# Minibinder variants against a Pectobacterium phage protein

The binder covered a patch of β-sheet and a short adjoining loop on a phage protein from Pectobacterium. This surface mixed aromatic and aliphatic side chains with charged ones. Every structure shown here and every effect on binding came from computation, not measurement.

Target sequence: MCSDNNDALLAVFSGEFSVSDDAWTLDAVRWGFVEKKKIIASLKGKMGSGPFNAEIELLWREELGDYFGRGEITYDNYRSEYKTNSFAIKIMASDIYIEDGICVIDDAEWLENGYPYSFYGDLERVVN

Starting binder sequence: GIVSIEILSENIVKAFLKAHMKRDGELLAITVVAYMNINTLEVYDLLLYNEYGVELTMSEKDRRHALFVADYRGNQVEKKIKEKLGLPQ

Co-folded model of the target and the binder:
Amino acid sequence: MCSDNNDALLAVFSGEFSVSDDAWTLDAVRWGFVEKKKIIASLKGKMGSGPFNAEIELLWREELGDYFGRGEITYDNYRSEYKTNSFAIKIMASDIYIEDGICVIDDAEWLENGYPYSFYGDLERVVN
Amino acid sequence: GIVSIEILSENIVKAFLKAHMKRDGELLAITVVAYMNINTLEVYDLLLYNEYGVELTMSEKDRRHALFVADYRGNQVEKKIKEKLGLPQ
Repeated sequence: MCSDNNDALLAVFSGEFSVSDDAWTLDAVRWGFVEKKKIIASLKGKMGSGPFNAEIELLWREELGDYFGRGEITYDNYRSEYKTNSFAIKIMASDIYIEDGICVIDDAEWLENGYPYSFYGDLERVVN
Repeated sequence: GIVSIEILSENIVKAFLKAHMKRDGELLAITVVAYMNINTLEVYDLLLYNEYGVELTMSEKDRRHALFVADYRGNQVEKKIKEKLGLPQ
């Protein structure tokens, strides 16, 4: 019954992803599971000339067998015509699992401004 | 534009969704045509076209990507539906 913030996360992970575009970097600052129903992710990375931070919730979709979410990215140094982009992530249930304290993501799909990317990685549990 | 629609009935919308895909290591400009429930945006069928308007045969991977495009553009599809129906955003 505590008041707020950060509660309800079942397990939290962090780490670096590999991305299909070598010019990108992408890290999970926080990758938290809220029960089996959603993932709350704080991401950071760099694309082209600038760093970005993004927040996104991925909801479990029973009928499709995946986690899906949409979000927005604001680039700190991006030109004004591209300072906020819409993006989405989709991860099939078969491509994400937890084993021995590691969240394994085998293939996750990313769309931003209609351009496709993929990412993968092993995230380690945050023990604090 | 990037998203356009055609309302086909009280239950079905046809959406034209511009995006890109990777095929054989190349980045291709595409249009996904999605037939969707007008209320839930459940996708009933998908067609894939290249930038020249030629329909592409979809592998399983291509179909998954087309569906992802439709899901990604869903908010814009909803906006267009509301515009066509005169509903508040």

The 89-residue binder laid its first helix across the target's sheet, while its second and third strands met the stretch from target Gly114 to Pro116. Each variant was made from, and compared with, the best design so far, called the reference. All substitutions were in the binder.

## 1. Binder Lys22 and Arg64

The pair p.Lys22Glu and p.Arg64Pro was predicted to destabilize the complex severely, and no reliable binding mode emerged. Lys22, in the second strand, had only grazed target Ser20 and Pro116, while the backbone of helical Arg64 had hydrogen-bonded to target Lys90. Proline may have distorted the helix, but the charge reversal could also have contributed.

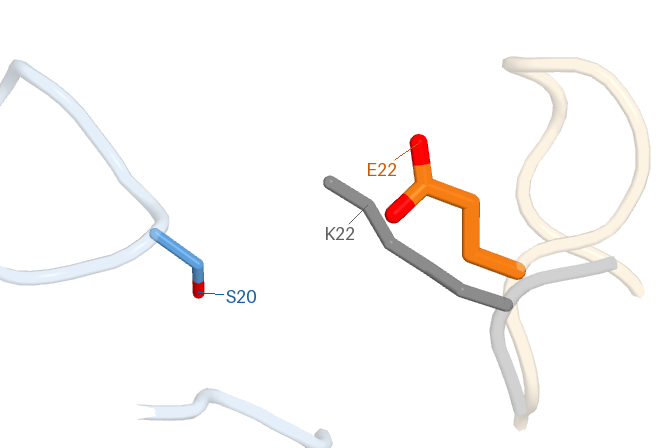
Substitution p.Lys22Glu near target Ser20, overlaid on the reference pose, with the old side chain gray, the new one orange and target residues blue. Only one of the repeated predictions is pictured each time, with dashes for its possible hydrogen bonds; a bond that most other predictions lack is treated as absent in the text.

## 2. Binder Tyr72

With p.Tyr72Trp, the design was a much poorer predicted binder. The helix's tyrosine had hydrogen-bonded to the backbone of target Ser86, Asn113 and Gly114 and rested against Phe87, Ala88 and Leu111. Tryptophan kept much of the packing but lost those bonds, while its backbone bonded to target Arg70. The larger ring may have fitted this site poorly.

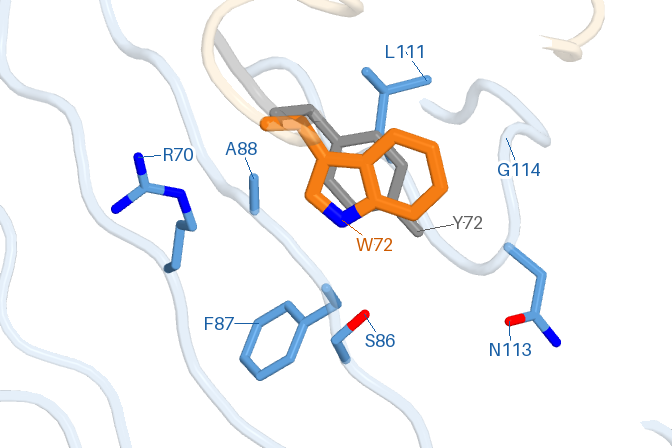
Substitution p.Tyr72Trp among target Arg70, Ser86, Phe87, Ala88, Leu111, Asn113 and Gly114.

## 3. Binder His65

The substitution p.His65Tyr left predicted binding essentially unchanged. Histidine had only brushed target Leu111 and Pro116 from the helix, and tyrosine packed against both. The added contact was not enough to displace the starting design as the reference.

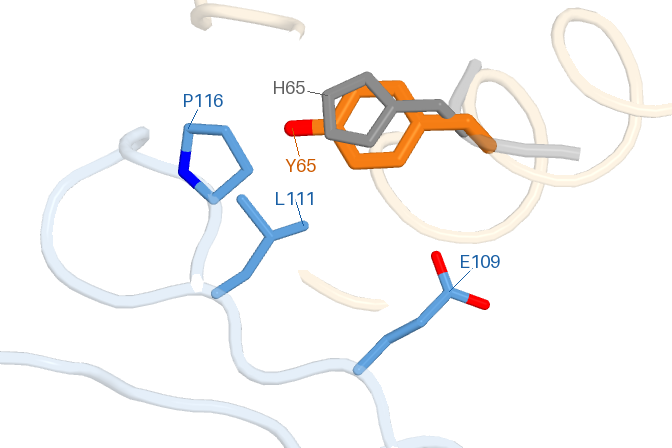
Substitution p.His65Tyr beside target Glu109, Leu111 and Pro116.

## 4. Binder Arg73

Introducing p.Arg73Tyr was expected to enhance affinity, and this variant became the reference. Both side chains made only glancing contact with target Asn113 and Gly114, but the neighboring binder Tyr72 gained packing against target Glu112. The benefit may have been indirect, through a change in how the helix sat against the loop.

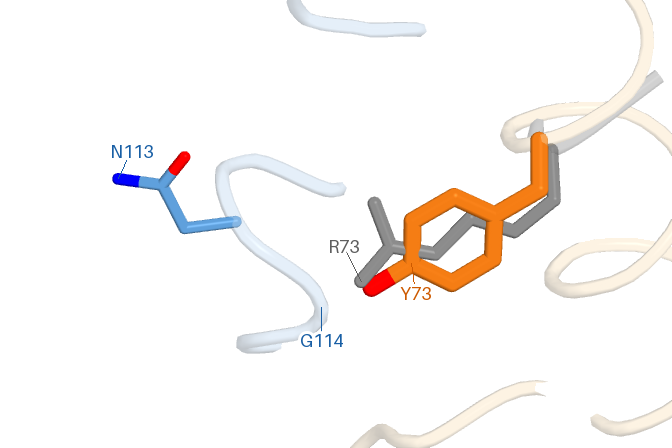
Substitution p.Arg73Tyr near target Asn113 and Gly114.

## 5. Binder Leu27 and Arg64

Together, p.Leu27Met and p.Arg64Gln were predicted to weaken binding. Leu27, in the third strand, had packed against target Tyr115 and Pro116, whereas methionine kept only Pro116. Gln64 made a backbone hydrogen bond to target Lys90, which Arg64 scarcely reached in this reference. Losing the Tyr115 contact was a plausible cause, though neither substitution was tested alone.

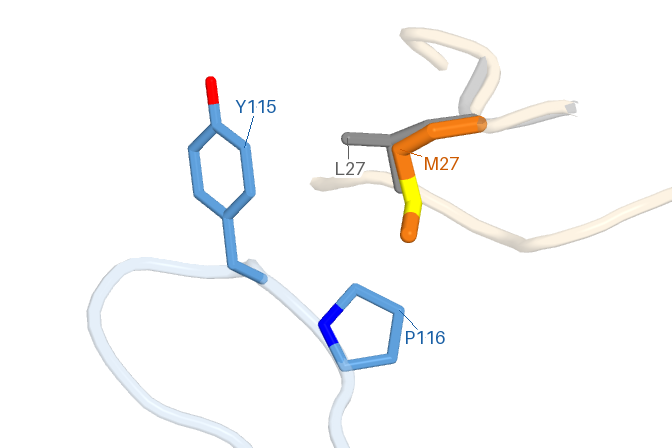
Substitution p.Leu27Met against target Tyr115 and Pro116.

## 6. Binder Phe68

The p.Phe68Met variant ranked far lower and had no dependable docked arrangement. The binder's phenylalanine had reached from the helix into a site formed by the target's own Phe68, Ala88, Ile89, Lys90, Glu109, Trp110 and Leu111. Methionine is also hydrophobic, so the loss suggested a need for the broad, rigid shape of the ring.

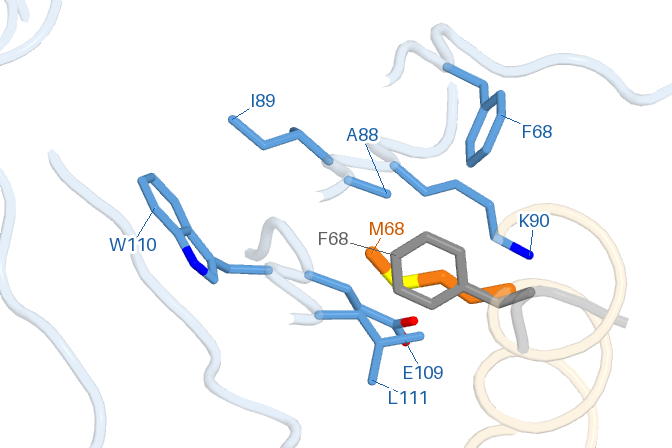
Substitution p.Phe68Met amid target Phe68, Ala88, Ile89, Lys90, Glu109, Trp110 and Leu111.

## 7. Binder His20

A large drop in affinity was expected from p.His20Pro, for which the complex could not be modelled with confidence. His20, in the second strand, had formed a backbone-to-backbone hydrogen bond with target Gly114, and had both bonded to and packed against Tyr115. Proline lacks an amide hydrogen and suits strands poorly, so it probably disrupted this pairing.

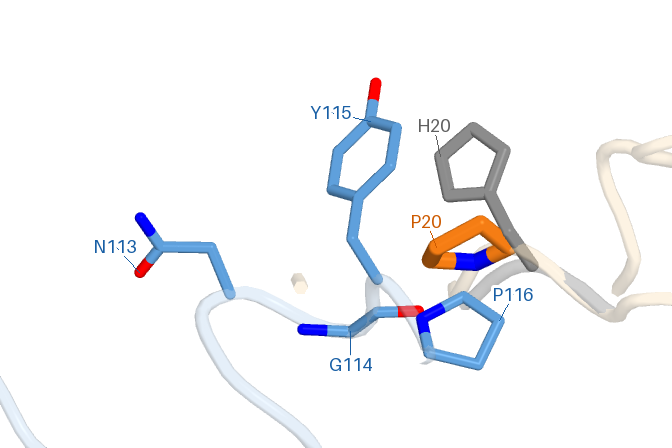
Substitution p.His20Pro overlaid on the reference pose, beside target Asn113, Gly114, Tyr115 and Pro116.

## 8. Binder His20

Placing arginine at the same position, p.His20Arg, gave a poorer predicted binder. It preserved the backbone bond to target Gly114 and both interactions with Tyr115, so the contacts did not explain the decline. Histidine's compact ring may simply have suited Tyr115 better than a long, charged chain.

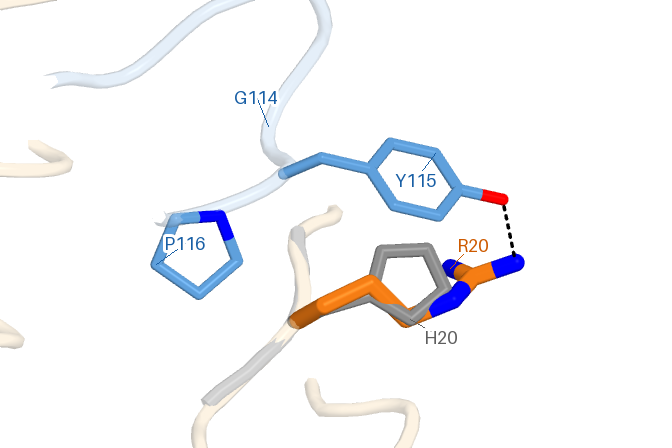
Substitution p.His20Arg alongside target Gly114, Tyr115 and Pro116.

## 9. Binder Arg64 and Tyr72

Combining p.Arg64Trp with p.Tyr72His was expected to reduce affinity. Trp64 exchanged a faint contact with target Lys90 for packing on target Leu64. His72 kept tyrosine's packing partners and hydrogen-bonded to the backbone of target Asn113 and Gly114, where tyrosine had bonded to Ser86 and Asn113. Binder Gln76 picked up a bond to Ser86. These contacts offered no clear reason for the loss, and neither substitution could be singled out.

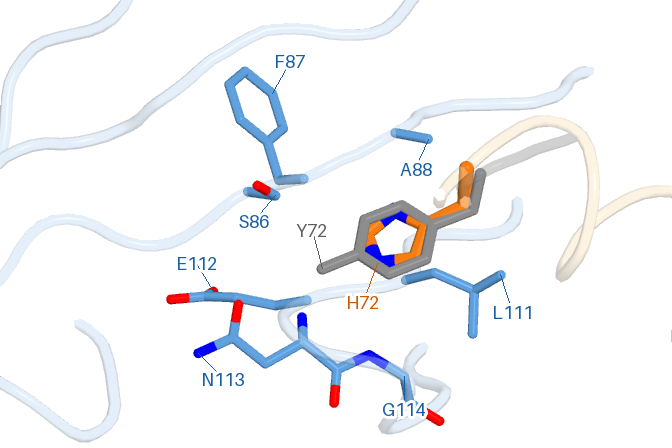
Substitution p.Tyr72His among target Ser86, Phe87, Ala88, Leu111, Glu112, Asn113 and Gly114.

## 10. Binder Asp71

The substitution p.Asp71Trp was predicted to weaken binding greatly. The helix's aspartate had formed a salt bridge with target Arg61. Tryptophan retained the backbone bond to target Arg70 and lay against target Phe68, Gly69 and Arg70, but the salt bridge was gone. Extra packing apparently could not replace a negative charge beside two target arginines.

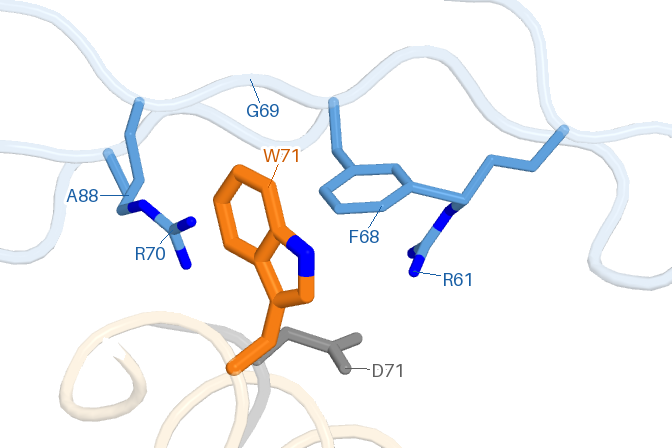
Substitution p.Asp71Trp near target Arg61, Phe68, Gly69 and Arg70.

## 11. Binder Asp45 and His65

The variant carrying p.Asp45Lys and p.His65Tyr was predicted to stabilize the complex and became the reference. Position 45, in the fourth strand, had no persistent target contact with either residue, and Tyr65 packed on target Pro116 as histidine had in the preceding reference. Elsewhere, binder His20 gained a hydrogen bond to the backbone of target Gly114, and binder Val69 packed against target Leu111. Tyr65 alone had been neutral in the starting design, but Lys45 was never tested alone, so the credit stayed with the pair.

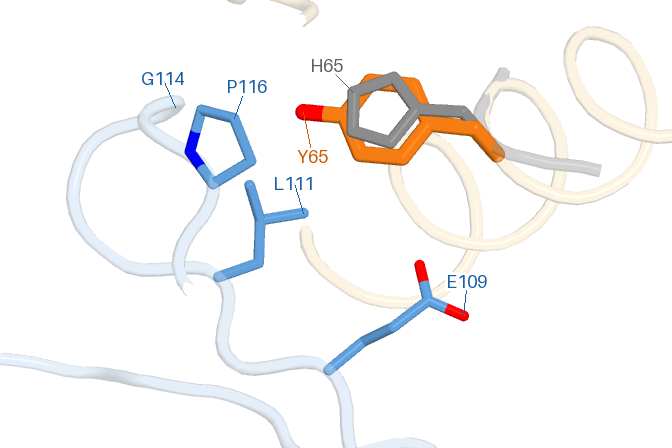
Substitution p.His65Tyr with target Glu109, Leu111, Gly114 and Pro116.

## 12. Binder Ala29

After p.Ala29Pro, the design ranked about level with the reference and was not carried forward. Neither residue made lasting contact with the target from this third-strand position, which may explain why even proline was tolerated.

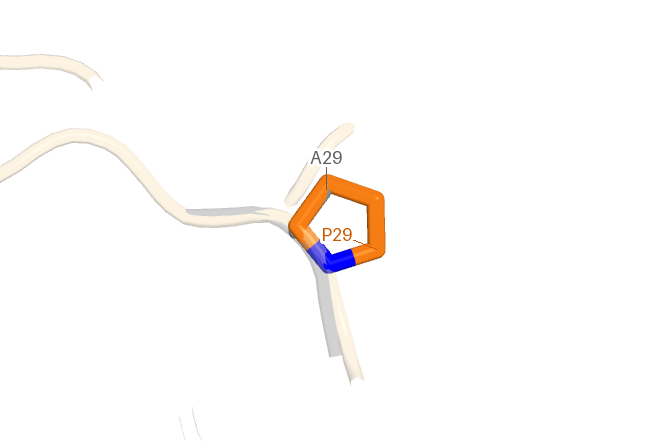
Substitution p.Ala29Pro, with no target residue close enough to be drawn.

## 13. Binder Lys22 and Tyr72

Pairing p.Lys22Leu with p.Tyr72Lys produced a far poorer predicted binder with no trustworthy placement on the target. Lys22 had merely skimmed target Pro116, whereas Tyr72 had packed against target Phe87, Ala88, Leu111 and Glu112. A positive charge on that largely nonpolar patch was the likelier problem, although Leu22 could not be excluded.

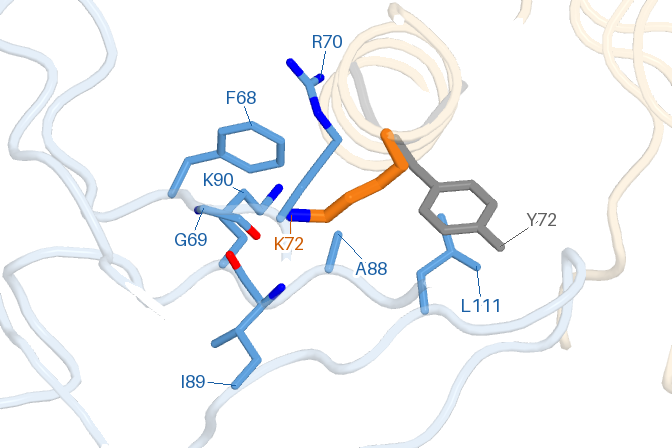
Substitution p.Tyr72Lys overlaid on the reference pose, near target Phe68, Arg70, Ala88, Lys90 and Leu111.

## 14. Binder Lys18 and Lys22

No appreciable change in affinity was expected from p.Lys18Gln with p.Lys22Arg, and the reference was retained. Before and after, these second-strand positions lay at the fringe of the interface, 18 by target Gly114 and 22 by target Pro116. Such light contacts probably left room for other long polar side chains.

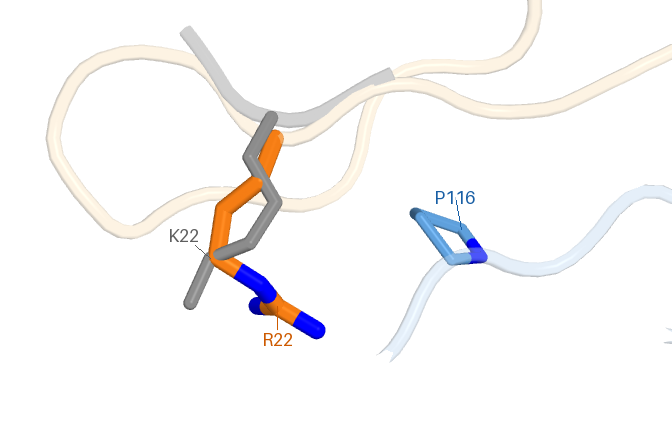
Substitution p.Lys22Arg next to target Pro116.

## 15. Binder Phe68 and Tyr72

The substitutions p.Phe68His and p.Tyr72Glu were predicted to destabilize the complex sharply, leaving its geometry uncertain. Both original rings had packed against target Ala88 and Leu111. The replacements put a smaller polar ring and a negative charge on those nonpolar residues, and either could have been responsible.

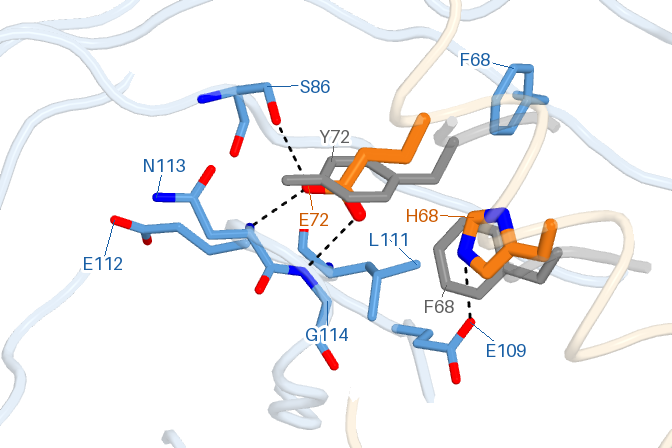
Substitutions p.Phe68His and p.Tyr72Glu near target Phe68, Ser86, Glu109, Leu111, Glu112 and Asn113.

## 16. Binder Tyr72

Truncation by p.Tyr72Ala made little difference to predicted binding, and the reference stayed. Alanine gave up tyrosine's packing and its hydrogen bonds to the backbone of target Ser86 and Asn113, only lightly touching target Phe68, Arg70, Ala88 and Leu111. Tyrosine's contacts therefore appeared dispensable. The earlier losses involving this position more likely reflected unsuitable bulk, charge or the accompanying substitutions.

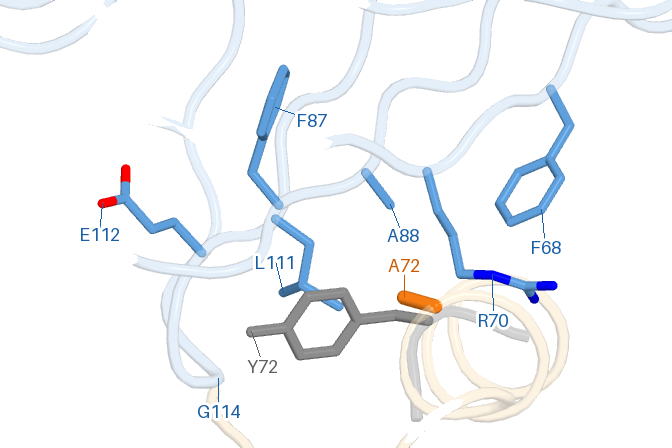
Substitution p.Tyr72Ala among target Phe68, Arg70, Phe87, Ala88, Leu111 and Glu112.

## 17. Binder Ala19

With p.Ala19Lys, the design ranked much lower and yielded no convincing bound pose. Ala19 had sat against target Gly114, immediately before binder His20 in the second strand. A long, charged side chain probably could not fit where the two backbones approached so closely.

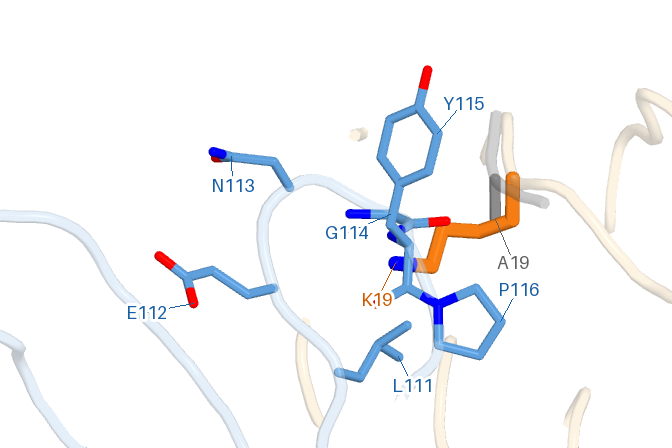
Substitution p.Ala19Lys overlaid on the reference pose, beside target Leu111 through Pro116.

## The final design and what the target favors

The best design was variant 11, carrying p.Asp45Lys, p.His65Tyr and p.Arg73Tyr. It was a far better predicted binder than the starting design, with a confidently modelled interface.

Final binder sequence: GIVSIEILSENIVKAFLKAHMKRDGELLAITVVAYMNINTLEVYKLLLYNEYGVELTMSEKDRRYALFVADYYGNQVEKKIKEKLGLPQ

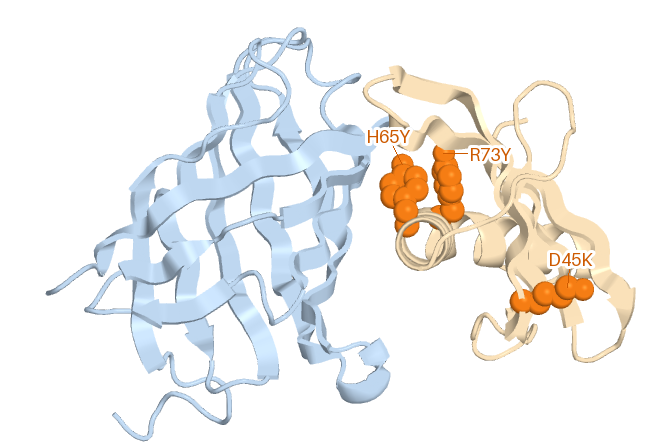
The final complex, with the target pale blue, the binder pale orange and side chains that differ from the start as orange spheres.

The predictions favored three main anchors on the binder: a phenylalanine ring at 68 in the site around target Ala88 and Leu111, an acidic residue at 71 paired with target Arg61, and histidine at 20 against target Gly114 and Tyr115. Next to that histidine, position 19 appeared to need a small side chain. Leucine at 27 was worth retaining against target Tyr115 and Pro116, although the evidence came from a double substitution. Position 72 accepted tyrosine or alanine. The gains came from around these anchors, through Tyr73 and the combination of Lys45 with Tyr65.

The predictions argued against methionine at 68, tryptophan at 71 or 72, proline or arginine at 20, and lysine at 19. With less certainty, because they appeared only in pairs, they also disfavored proline at 64, histidine at 68 and charged residues at 72.